# Editing a helical minibinder against a Nesterenkonia endonuclease domain

An arginine sits among small and greasy side chains on a helix near the end of our target, an endonuclease domain-containing protein from Nesterenkonia. The sequence shown may be just one domain of it.

Target: MRVGADSPPETLLRLRLVEAGHPEPELQARLDPDDPVSPVTDLAYRRRKVAVQYDGAHHFEAEQQASDEWRDGAFRRDGWTVVRANRVDFREDFIGVVARVSVLLLS

Starting binder, 68 residues in two helices: MDEEERELFERFLRETRKLVRKLEEATDPSQKRYYLRLIQEGIEDYLKVLRQIRRERRRRRRRRRRRR

All structures and outcomes here are computed rather than measured, with each effect on binding inferred from how a structure prediction model rates the interface.

The arginine is target R100. The binder's first helix lies against target I95, A99, S102 and L106, while its second runs from target V88, D89 and E92 past R100 to V103 and L104. Every edit is made in the binder, on the best design so far, and is judged against that design.

## Design 1: R11F+K22E

In the first helix, binder R11 hydrogen-bonds to the backbone of target S102 and touches L106, while binder K22 rests on target I95. The predicted bottom line is poorer binding. The binder shifts, with F11 meeting target D6, S7 and P8 and E22 finding no stable partner. Either edit could be responsible, and neither is kept.

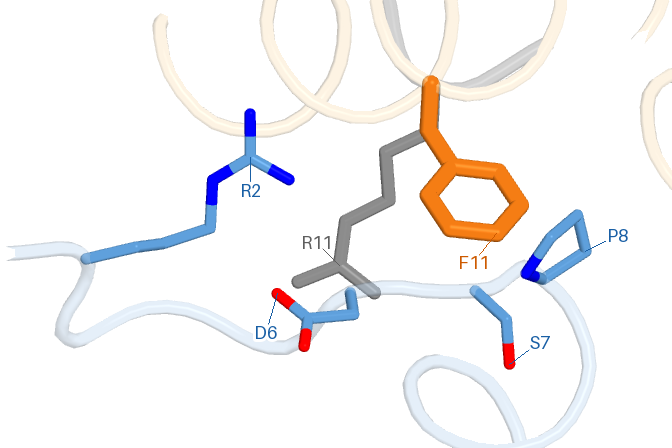
R11F near target D6, S7 and P8, with the old binder overlaid on the new pose, the old side chain gray, the new one orange and target residues blue. In every panel, a dashed line is a polar contact in that particular model; the text goes by what most predictions agree on, which may be fewer bonds.

## Design 2: E15Y

Binder E15, in the first helix, lies against target A99 and S102. The variant's modelled interaction loses a great deal of strength. Y15 keeps both contacts and adds a hydrogen bond to S102, while binder R11 gains contact with that serine and binder V49 loses target L106. These changes do not readily explain so large a drop.

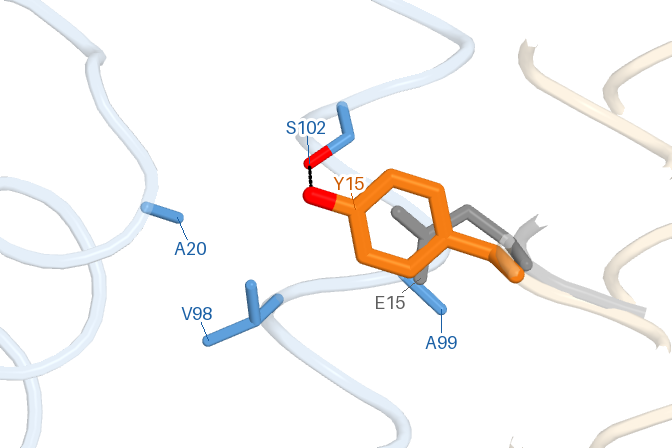
E15Y beside target V98, A99 and S102.

## Design 3: E4L

Binder E4, near the start of the first helix, only grazes target L106 and S107. For E4L, the model expects binding to fall sharply. The binder docks differently, with L4 brushing target T11, R14 and L15. An exposed greasy side chain may favor a competing placement.

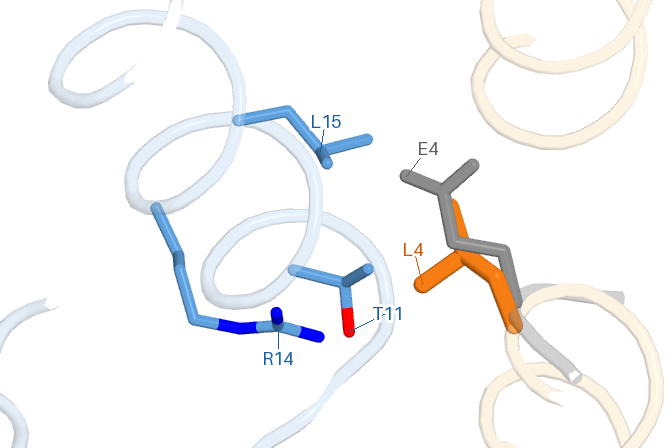
E4L near target T11, R14 and L15, with the old binder overlaid on the new pose.

## Design 4: R14K+R65G

Binder R14 skims target S102, and binder R65, late in the second helix, has no lasting target contact. The computed call is essentially no difference. Neither K14 nor G65 engages the target steadily, suggesting that both positions are peripheral here. The starting design remains the best so far.

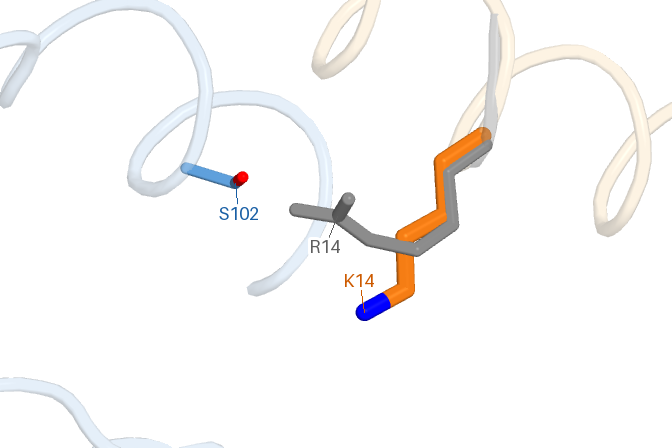
R14K beside target S102.

## Design 5: E4W

This edit puts a large aromatic in place of binder E4, which lightly touches target L106 and S107. With it, the binder's hold is predicted to loosen greatly. The pose changes, and W4 settles against target T11, R14, L15 and V18. Leucine reached the same patch, supporting the idea that a hydrophobic residue here draws the binder away.

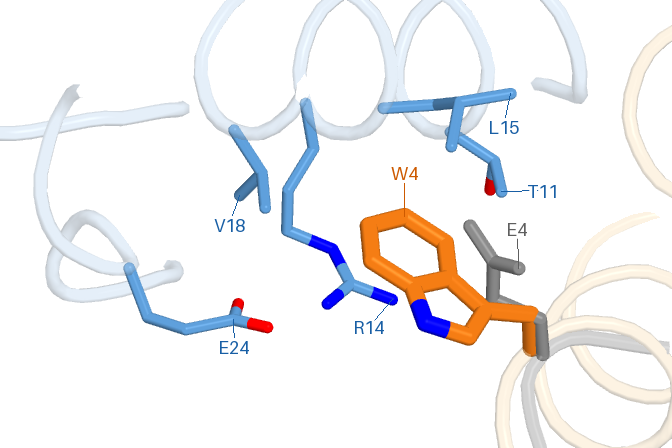
E4W near target T11, R14, L15 and V18, with the old binder overlaid on the new pose.

## Design 6: D45L+Q52W

In the second helix, binder D45 forms a salt bridge with target R100 and touches L104, while binder Q52 grazes target R48. The predicted result is much poorer binding, and the model cannot place the binder reliably. Leucine cannot form the salt bridge and tryptophan adds bulk, but their effects cannot be separated.

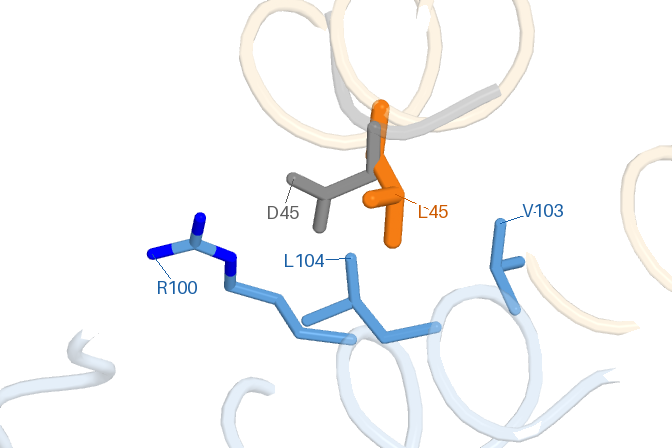
D45L near target R100, V103 and L104, with the variant overlaid on the earlier pose.

## Design 7: E15R

This edit reverses the charge of binder E15, which contacts target A99 and S102. The interaction is computed to lose much of its strength, and no dependable pose emerges. Repulsion from target R100 is conceivable, but neutral tyrosine also fared badly, so a poor fit for larger side chains is the broader guess.

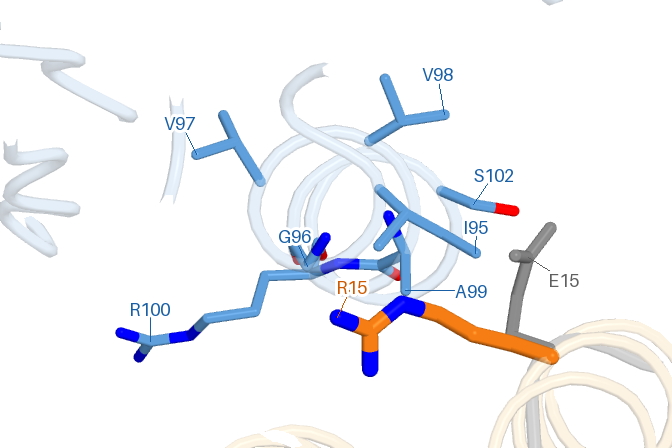
E15R near target A99, R100 and S102, with the variant overlaid on the earlier pose.

## Design 8: L19M+V49D

Binder L19 rests on target I95, and binder V49, in the second helix, sits against target V103, L104 and L106. The model expects binding to fall steeply. The binder moves, and neither new residue keeps a stable contact. Burying aspartate among three hydrophobic side chains is probably costly, though L19M may contribute.

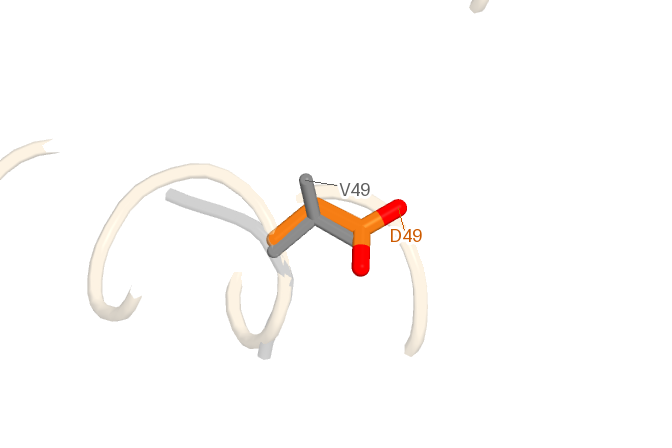
V49D, with the old binder overlaid on the new pose and no target residue close enough to draw.

## Design 9: R11V

Here a short, branched residue replaces binder R11, which bonds to the backbone of target S102 and touches L106. The computed call is better, making this the best design so far.

V11 nestles against target S102, V103 and S107, and binder R14 gains a hydrogen bond to the S107 backbone. Three contacts go: binder E7 with target L106, binder L19 with target I95, and binder V49 with target V103. A compact side chain plausibly fits the end of the target helix more snugly than arginine or phenylalanine.

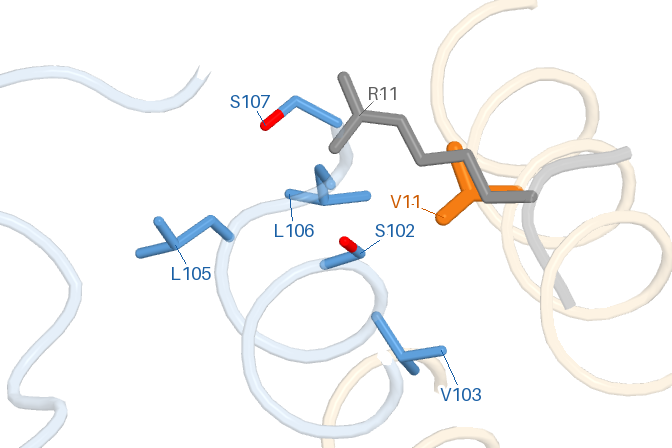
R11V beside target S102, V103, L106 and S107.

## Design 10: E15V+V49L

With R11V carried forward, binder E15 touches target A99 and S102, and binder V49 touches target L104 and L106. Given both edits, the hold is predicted to loosen considerably. V15 meets target A99 and V103, and L49 meets target V103 and L104. Binder Y35 loses target I95, and binder K48 loses its hydrogen bond to target T81. This design alone cannot assign the blame.

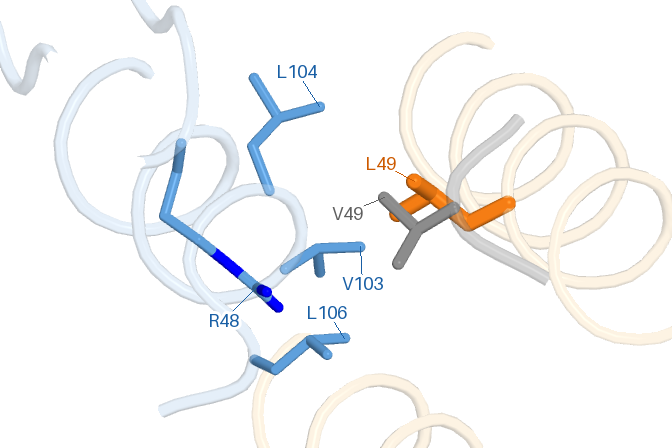
V49L, one of the two edits, beside target V103, L104 and L106.

## Design 11: V49L

Now binder V49, against target L104 and L106, is changed alone. The modelled bottom line is far poorer binding. L49 again trades L106 for V103, the bond from binder K48 to target T81 again disappears, and binder D45 loses target L104. The longer leucine may nudge the second helix out of place. It is enough for a large drop, which leaves the effect of E15V unknown.

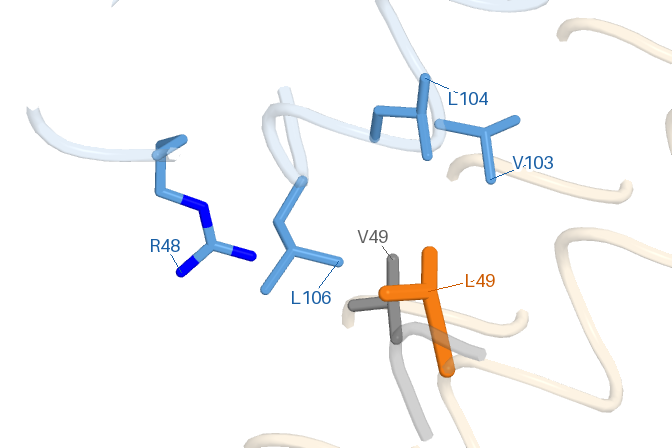
V49L alone, beside target V103, L104 and L106.

## Design 12: V11M+E15H

Binder V11 contacts target S102, V103 and S107, and binder E15 contacts target A99 and S102. The predicted interaction weakens greatly. The binder relocates, with M11 against target A5, D6 and S7 and H15 lacking a stable partner. This resembles the shift seen with F11 and fits a preference for a small residue there, though neither larger hydrophobic residue is tested alone.

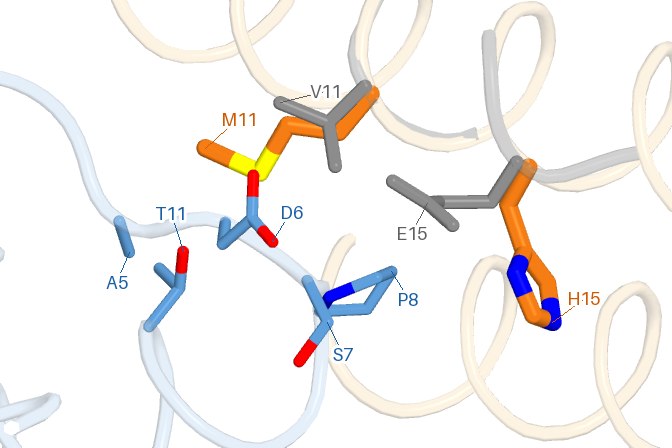
V11M+E15H near target A5, D6 and S7, with the old binder overlaid on the new pose.

## Design 13: E15Y

Tyrosine again replaces binder E15 beside target A99 and S102, now with V11 present. The model expects a large fall in binding. Y15 touches target V98, A99 and S102 and hydrogen-bonds to the serine. Binder E7 and V11 gain target L106, and binder L19 regains target I95. However, V11 loses target V103 and S107, and binder R14 loses its bond to S107. The ring may displace the first helix, despite its own added contacts.

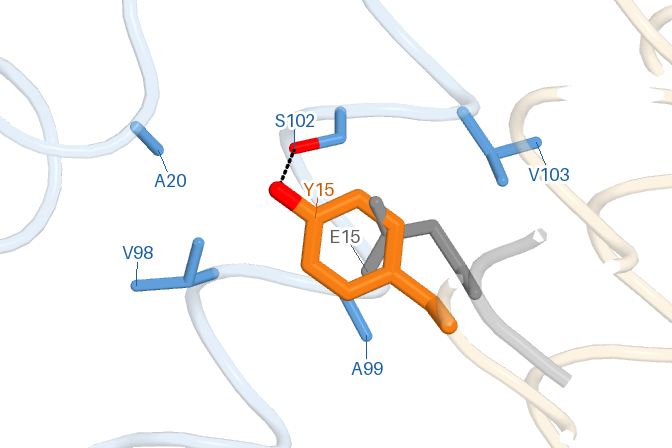
E15Y beside target V98, A99, S102 and V103.

## Design 14: L19Y+Y35A

Binder L19 now only brushes target G96 and A99. Binder Y35, in the second helix, lies against target E92 and I95 and hydrogen-bonds to E92. The computed call is worse. The pose changes, and neither new residue holds a target contact. Alanine can supply neither the ring nor the hydroxyl, a plausible cost, but L19Y could also matter.

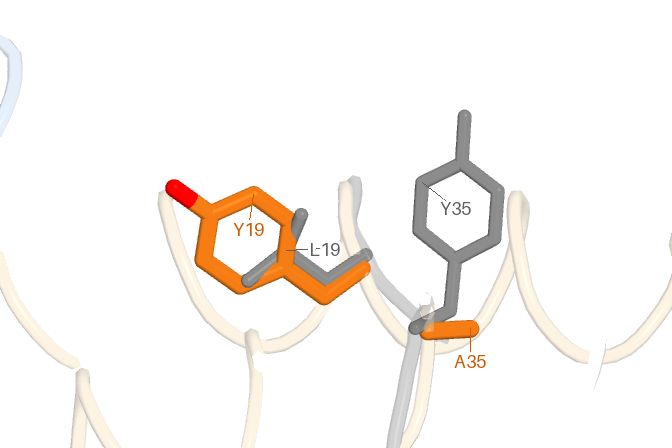
L19Y+Y35A, with the old binder overlaid on the new pose and no target residue close enough to draw.

## Design 15: V49Y

An aromatic ring replaces binder V49 against target L104 and L106. With it, the hold is expected to loosen drastically, and the model finds no convincing placement. Taken with the leucine and aspartate designs, this suggests a position needing something both small and nonpolar.

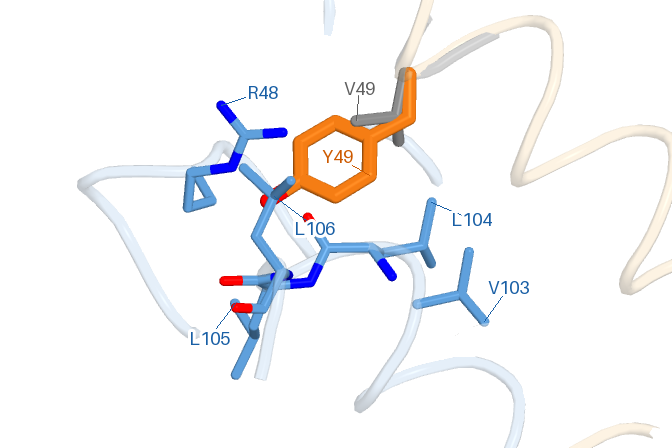
V49Y near target V103, L104 and L106, with the variant overlaid on the earlier pose.

## Design 16: Y34I+G42A

In the second helix, binder Y34 covers target V88, D89 and E92 and hydrogen-bonds to D89, while binder G42 grazes target V103. The prediction is much poorer binding, with no trustworthy pose. Isoleucine cannot make the hydrogen bond, and alanine may crowd a close approach between helices. Either or both could be at fault.

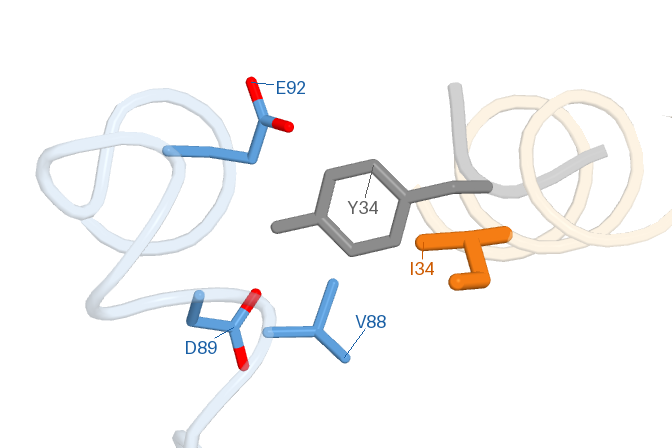
Y34I beside target V88, D89 and E92.

## Design 17: L38Q+D45T

Binder L38 lies over target G96, and binder D45 pairs with target R100 and touches L104. The modelled interaction gains strength, and both edits are kept.

Q38 stays over G96 and adds a hydrogen bond to R100, while T45 gives up the salt bridge and contacts V103 and L104. Binder L19 regains target I95, and binder V49 loses target L106. Binder E41 also forms a salt bridge with R100 in this design. The arginine thus keeps polar partners while threonine's methyl group plausibly suits the greasy patch, though neither edit can be credited alone.

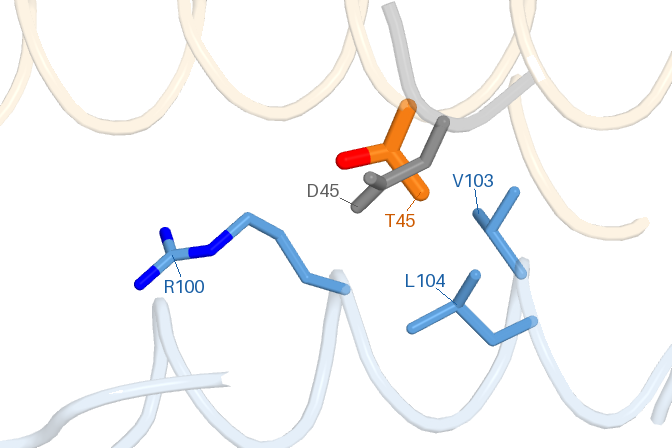
D45T beside target R100, V103 and L104.

## The best design and what the target wants

The best design overall carries R11V+L38Q+D45T. It is predicted to bind far better than the starting design, with a confidently modelled interface.

Final binder: MDEEERELFEVFLRETRKLVRKLEEATDPSQKRYYLRQIQEGIETYLKVLRQIRRERRRRRRRRRRRR

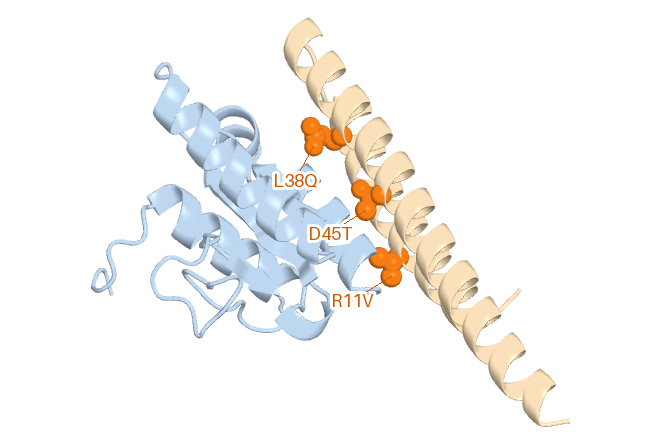
The final complex, with the target pale blue, the binder pale orange and the side chains that differ from the start shown as orange spheres.

The predictions favor compact side chains against target S102 through L104: valine at binder positions 11 and 49, and threonine at 45 alongside Q38. Around target R100, they favor polar partners, here binder Q38 and E41, so the salt bridge need not come from position 45.

At the acidic end of the site, they favor keeping binder Y34 and Y35, whose rings provide packing and whose hydroxyls can bond to target D89 and E92, although each is replaced only in a paired edit. Binder Q31 adds a bond to target E92, and binder L19 and K22 cover target I95.

The predictions also favor leaving glutamate at binder positions 4 and 15. They argue against large hydrophobic residues at 4 or 11, tyrosine or arginine at 15, and extra bulk or negative charge at 49, even where the new side chain picks up contacts of its own.